The target was the SCP2 sterol-binding domain-containing protein from Sporolactobacillaceae.

Target sequence: MLRERSEHFIDALSQKPSLTPLYKNRRFTVEIQDGYERVWIELADGKCRLLDTEPLEVDITVSGDAQMIETLMDGRERMLLMDEEGRLEVDGTLRNLLALESLFVLTGDEADSWHHRA

Starting nanobody (VHH), numbered sequentially: QVQLQESGGGLVQAGGSLRLSCAASGNISTFRYMGWYRQAPGKERELVASISRFGRTIYADSVKGRFTISRDNAKNTVYLQMNSLKPEDTAVYYCAATNIRIYGGERYSPEYYTYWGQGTQVTVSS

Predicted structure:
Amino acid sequence: MLRERSEHFIDALSQKPSLTPLYKNRRFTVEIQDGYERVWIELADGKCRLLDTEPLEVDITVSGDAQMIETLMDGRERMLLMDEEGRLEVDGTLRNLLALESLFVLTGDEADSWHHRA
Amino acid sequence: QVQLQESGGGLVQAGGSLRLSCAASGNISTFRYMGWYRQAPGKERELVASISRFGRTIYADSVKGRFTISRDNAKNTVYLQMNSLKPEDTAVYYCAATNIRIYGGERYSPEYYTYWGQGTQVTVSS
């Protein structure tokens, strides 16, 4: 589930090159865990990919239960608000956290249509 | 209003093990961080280990590989398992908790912890 959602996020991001300025001039690695799985996503040089092995260092950590991680990665709520409310735990520099939050929100808008069906 | 009660301290020989417990009067799952700090005579209070609400742990370099922090939400208790104890581990150990959100790693500074236990003495003899 977490790996599949991460692949969906990466695919959605690849289809929106207008978001590349949020990460093109730097490199950062994100660790996400939901209590069942851990994944590592690298954003570097205008590219986003899943890592196959645990990296030596991570710049951002995100932890939460599976439903909260799903809500986050679908872009339905803002990451730092979820953290403030205690539904997630995030750590990293504020600049990196704001960039990641924007990527989740902005890749999720086109996916929201499936949540509006009656 | 939150009270933290440490137990499990005592005298132990070098190379021995000890397990500290911290029972909380409130629900420990509501704190962002809980942890253990220690203070030896004439020294500043220092982080030993911290555990977040979602189980992410951090350890001081001097205890990595020897100490393990854990929690049991059903018993409302945080534990510190201390193995391979050394005389330099001799200190008063304090349980601490906070809801303060801090980004960028400064969350481990004792000034950001709101609630403190009274401490339990750990003495490691050679």

All structures and binding effects described here were computed and would need testing at the bench.

## Trial 1: positions 54 and 101

Changing the binder from F to W at position 54 (CDR2) and R to N at position 101 (CDR3) decreased predicted affinity. F54 had rested against target S63, G64 and R87 through E89, while R101 had formed a salt bridge with target D83. The variant could not be placed reliably, and neither substitution could be blamed alone. The starting design remained the parent, meaning the best design so far.

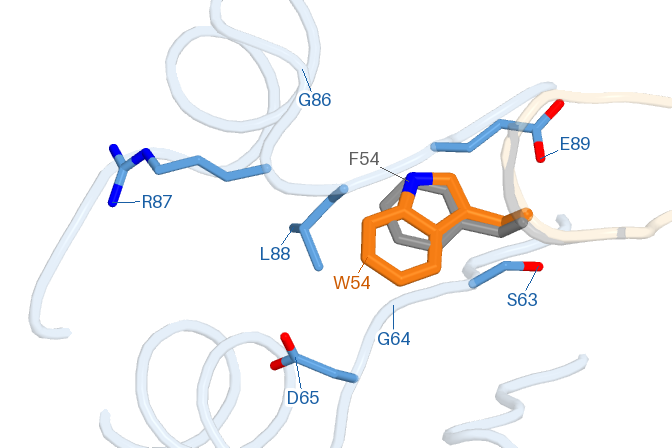
F to W at position 54, with the old side chain gray, the new one orange, and target residues including S63, G64 and E89 blue. Each close-up shows one of several predicted models, with close polar atoms joined by dashes; the discussion ignores those that don't recur across predictions.

## Trial 2: position 56

Predicted affinity decreased with R to K at position 56 in CDR2. Arginine had paired with target E31, lain against T61 and hydrogen-bonded to S63, all strand residues. Lysine kept the charge but yielded no dependable binding geometry, suggesting that arginine's reach or broad guanidinium group mattered. R56 was retained.

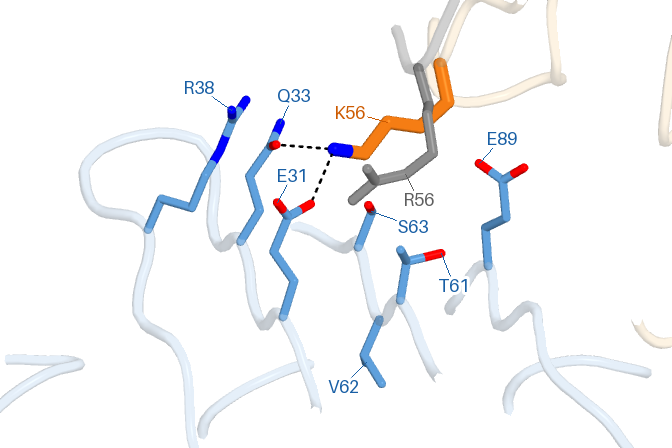
R to K at position 56, beside target E31, T61 and S63.

## Trial 3: position 52

S to N at position 52 in CDR2 increased predicted affinity. Serine had hydrogen-bonded to target E89; the longer asparagine bonded to target S63 and packed against E89. Binder R56 lost its bond to S63, but binder R32 and R53 gained salt bridges with E89, which may explain the benefit. This variant became the parent.

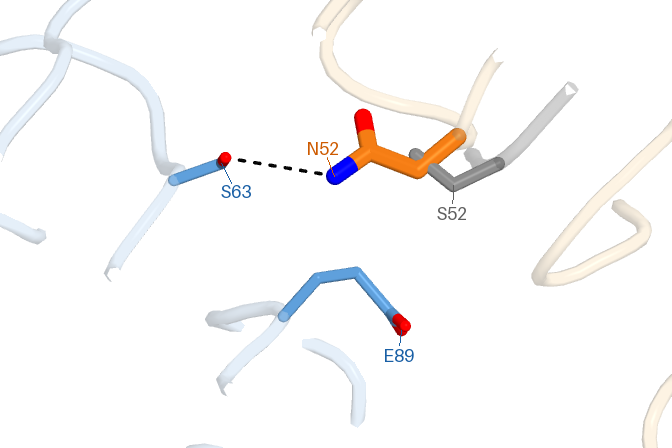
S to N at position 52, with target S63 and E89.

## Trial 4: position 107

R to E at position 107 in CDR3 left predicted affinity essentially unchanged. In the parent, arginine formed a salt bridge with target D91. Glutamate still touched D91, now bringing like charges together. Tolerance of this reversal suggested that the salt bridge contributed little. The substitution was not adopted.

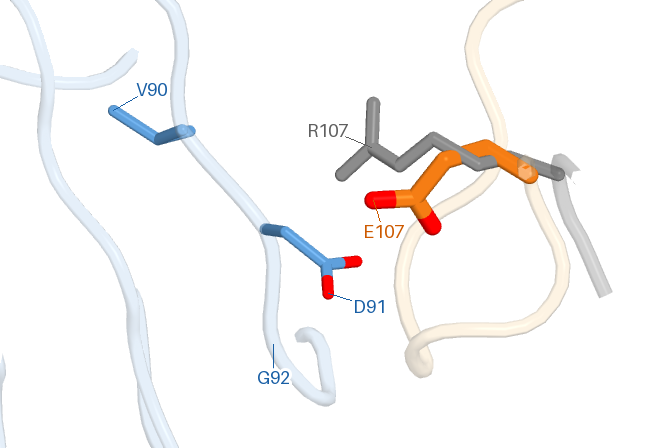
R to E at position 107, near target V90, D91 and G92.

## Trial 5: positions 32 and 52

Together, R to T at position 32 (CDR1) and N to A at position 52 decreased predicted affinity. Threonine lost arginine's salt bridge with target E89 and its hydrogen bond to the D83 backbone. Alanine still touched E89 but could not bond to target S63, which binder R56 engaged again. Either loss of polar contact could have been responsible, and the parent was kept.

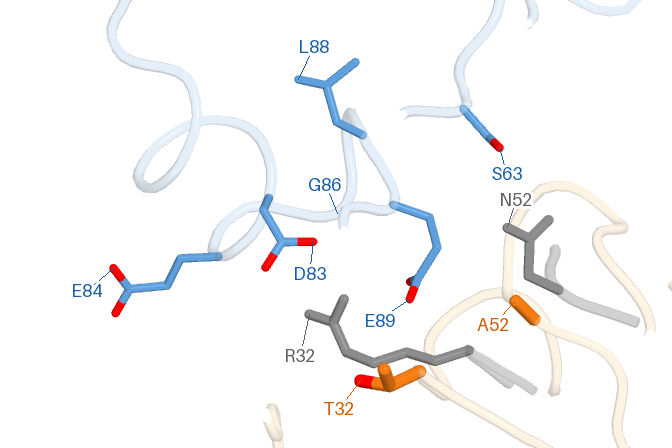
R to T at position 32 and N to A at position 52, with target S63, D83 and E89.

## Trial 6: position 56

A large decrease in predicted affinity followed V replacing the arginine, R to V at position 56. R56 had formed a salt bridge with target E31 and lain across Q33 and T61. No reliable complex emerged with valine, which is uncharged and probably too short to span this surface. The parent stood.

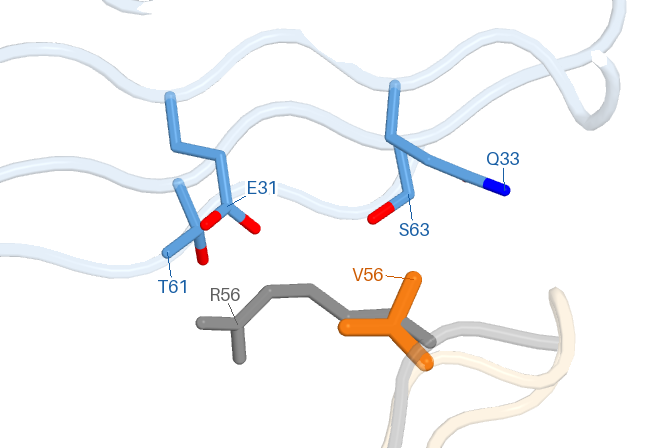
R to V at position 56, beside target E31, Q33 and T61.

## Trial 7: position 33

Predicted affinity increased with Y to H at position 33 in CDR1. Histidine preserved tyrosine's hydrogen bond to target E89 and also packed against it, while binder R107 gained a salt bridge to the same glutamate. The smaller polar ring may have fitted this crowded acidic site better. H33 was carried forward.

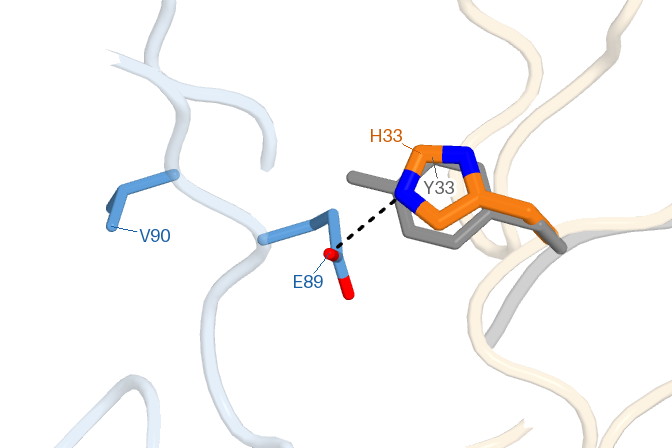
Y to H at position 33, with target E89 and V90.

## Trial 8: position 104

G to Y at position 104 in CDR3 decreased predicted affinity. Glycine had made a main-chain hydrogen bond with target G92, whereas tyrosine only grazed D91, G92 and T93. Neighbouring binder R101 and Y103 lost packing against target E84 and L80, respectively. Despite new contacts from binder R53, the loop apparently needed glycine's small size or flexibility, and G104 stayed.

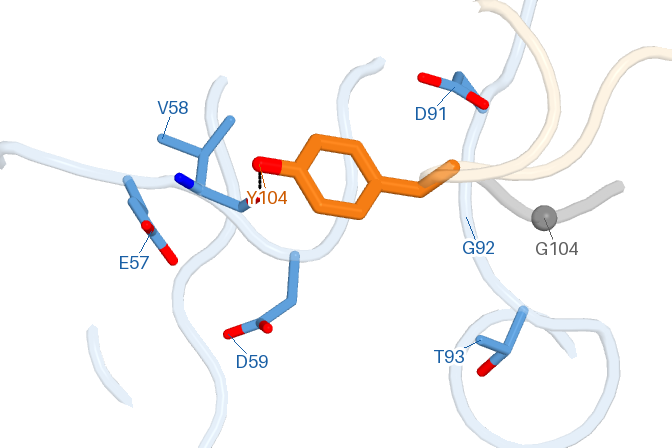
G to Y at position 104, near target D91, G92 and T93.

## Trial 9: positions 30 and 103

Combining T to S at position 30 (CDR1) with Y to E at position 103 (CDR3) increased predicted affinity. Neither residue at position 30 engaged the target consistently. Y103 had packed against target L80, V90, L94 and L97 and bonded to D83; glutamate instead lay against the target loop at G92 and T93.

Binder H33 switched from target E89 to D91, and binder R101 gained contact with D91 and the V90 backbone. This rearrangement may have outweighed the lost hydrophobic packing, although the trial did not separate the substitutions. Both entered the parent.

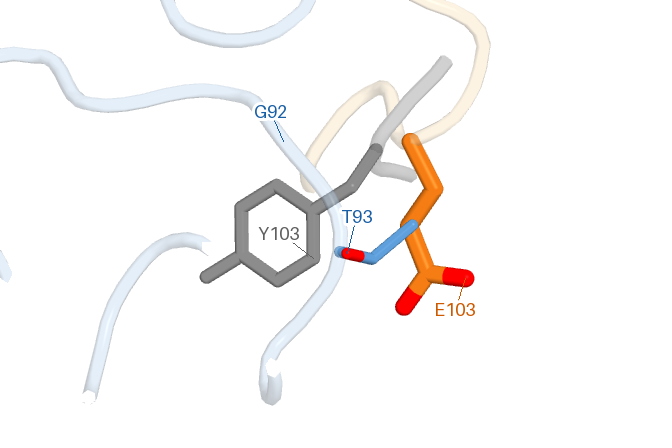
Y to E at position 103, with target G92 and T93 and the old binder overlaid on the new pose.

## Trial 10: position 56

With R to Q at position 56, predicted affinity decreased. Glutamine still touched target Q33 but lost the salt bridge to E31 and the packing against T61. A neutral polar side chain thus seemed unable to replace arginine's combination of charge and shape. The variant was discarded.

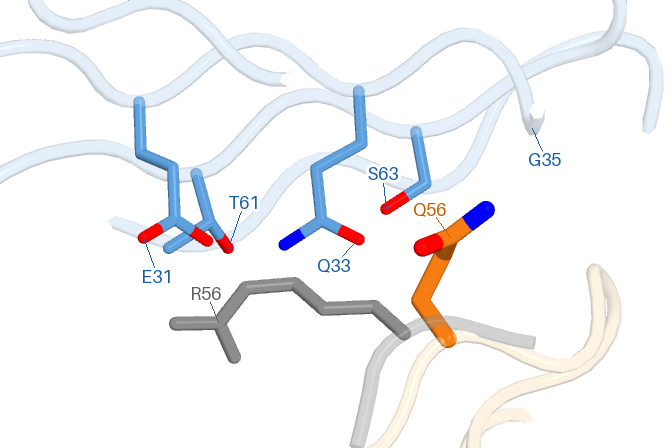
R to Q at position 56, beside target E31, Q33 and T61.

## Trial 11: positions 102, 107 and 108

Three CDR3 substitutions, I to F at position 102, R to N at position 107 and Y to K at position 108, jointly increased predicted affinity. Phenylalanine kept isoleucine's packing against target D91 and its main-chain bonds to D91 and G92. Position 107 had no persistent contact before or after, and position 108 lost only a glancing one with D91.

Elsewhere, binder H33 and the R53 backbone gained hydrogen bonds to target E89, and binder G105 bonded to the target V58 backbone, although binder R32 lost its E89 salt bridge. The benefit may therefore have been indirect and could not be assigned to one substitution. All three were kept.

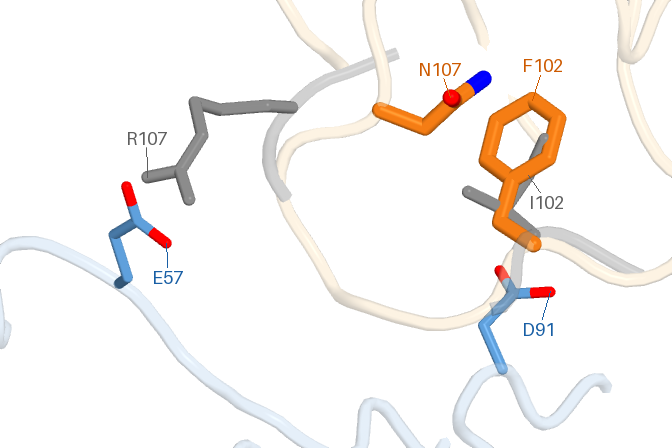
I to F at position 102 and R to N at position 107, with target E57 and D91.

## Trial 12: position 102

F to K at position 102 decreased predicted affinity. Lysine still touched target D91 and kept the main-chain bond to G92, but lost the backbone bond to D91 and formed no salt bridge with it. Binder H33 and R101 also lost their D91 contacts. A hydrophobic side chain may have supported the loop better, and F102 remained.

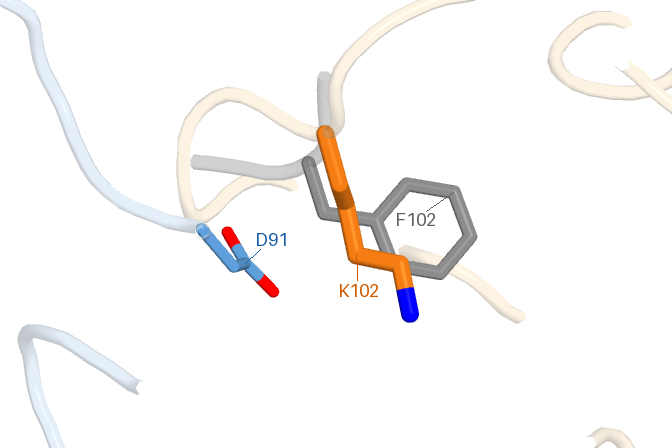
F to K at position 102, next to target D91.

## Trial 13: position 103

The reversion E to Y at position 103 sharply decreased predicted affinity. Glutamate had only brushed target D59, G92 and T93, while tyrosine packed against L94 and L97, so direct contacts did not explain the result. However, binder H33 and R101 lost the contacts with target D91 acquired in trial 9, suggesting that tyrosine favored a poorer overall arrangement. E103 was retained.

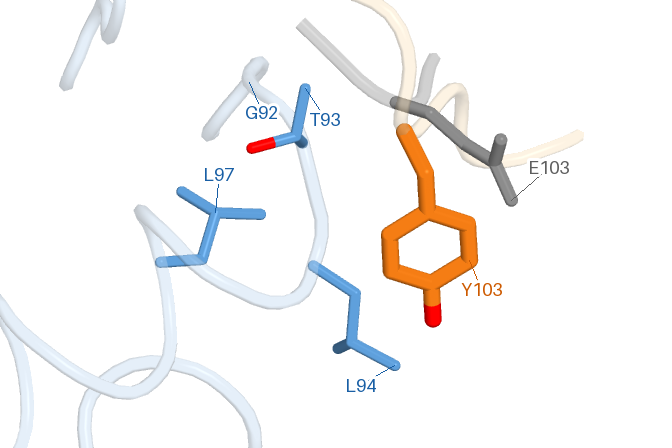
E to Y at position 103, with target G92, T93, L94 and L97 and the old binder overlaid on the new pose.

## Trial 14: position 54

Predicted affinity decreased after F to Q at position 54. Glutamine preserved much of the packing and added a hydrogen bond to the target G86 backbone, but lost contact with target R87. Binder H33 also lost its bond to target E89. A flat phenyl ring probably covered this surface better than a flexible amide, and the parent kept F54.

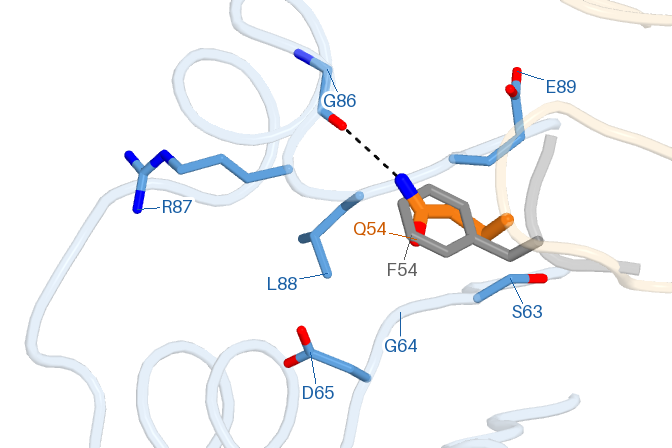
F to Q at position 54, among target S63, G64, G86, R87 and E89.

## Trial 15: position 101

R to T at position 101 decreased predicted affinity. Arginine had formed a salt bridge with target D83, bonded to the V90 backbone and packed against V90, D91 and L97. Threonine reached only D91. New contacts from binder R32 to target V90 and D91 apparently did not compensate, and the substitution was dropped.

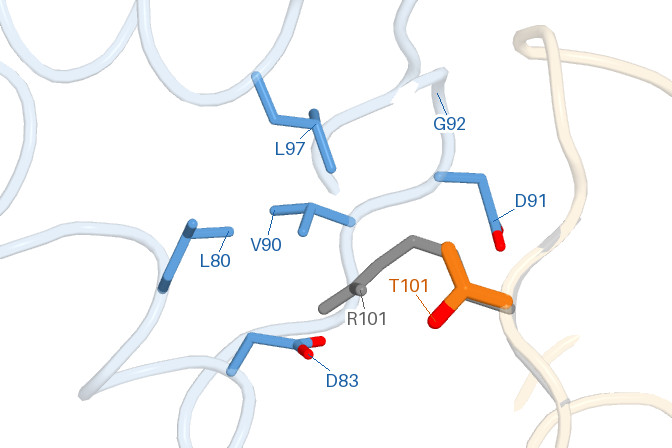
R to T at position 101, with target D83, V90, D91 and L97.

## Final design and target preferences

The best design came from trial 11 and showed a large increase in predicted affinity over the start. It carried S30, H33, N52, F102, E103, N107 and K108.

Final sequence: QVQLQESGGGLVQAGGSLRLSCAASGNISSFRHMGWYRQAPGKERELVASINRFGRTIYADSVKGRFTISRDNAKNTVYLQMNSLKPEDTAVYYCAATNIRFEGGENKSPEYYTYWGQGTQVTVSS

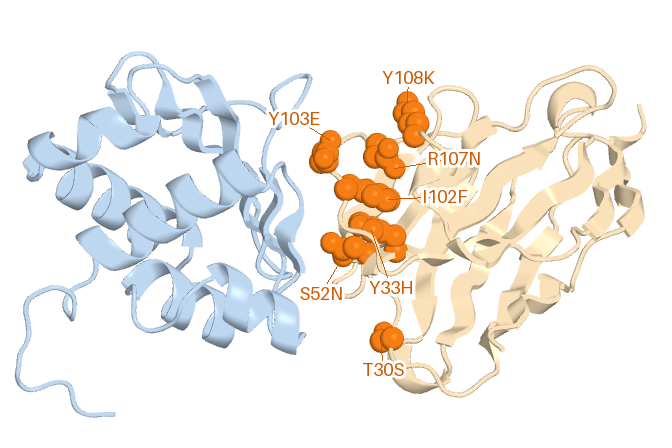
The final complex, with the target pale blue, the binder pale orange and side chains differing from the start as orange spheres.

The predictions favored a binder that met the target's acidic residues with long basic side chains and compact hydrogen-bonding groups. Binder R56 paired with target E31, R32 and R101 with target D83, and R53 with target E89. Binder H33 bonded to target E89 and D91, and N52 to target S63. Phenylalanine suited position 54, covering the target patch around G64 and R87. In CDR3, main-chain bonds to target V58, D91 and G92 accompanied a hydrophobic residue at 102, glutamate at 103 and glycines at 104 and 105.

The predictions argued against replacing R56, even with lysine, shortening R101, or placing glutamine at 54, lysine at 102 or tyrosine at 103 or 104. Positive charge was not useful everywhere, as position 107 tolerated its reversal. Preserving the polar network around target E89 and D91 appeared to matter more than adding hydrophobic contact at position 103.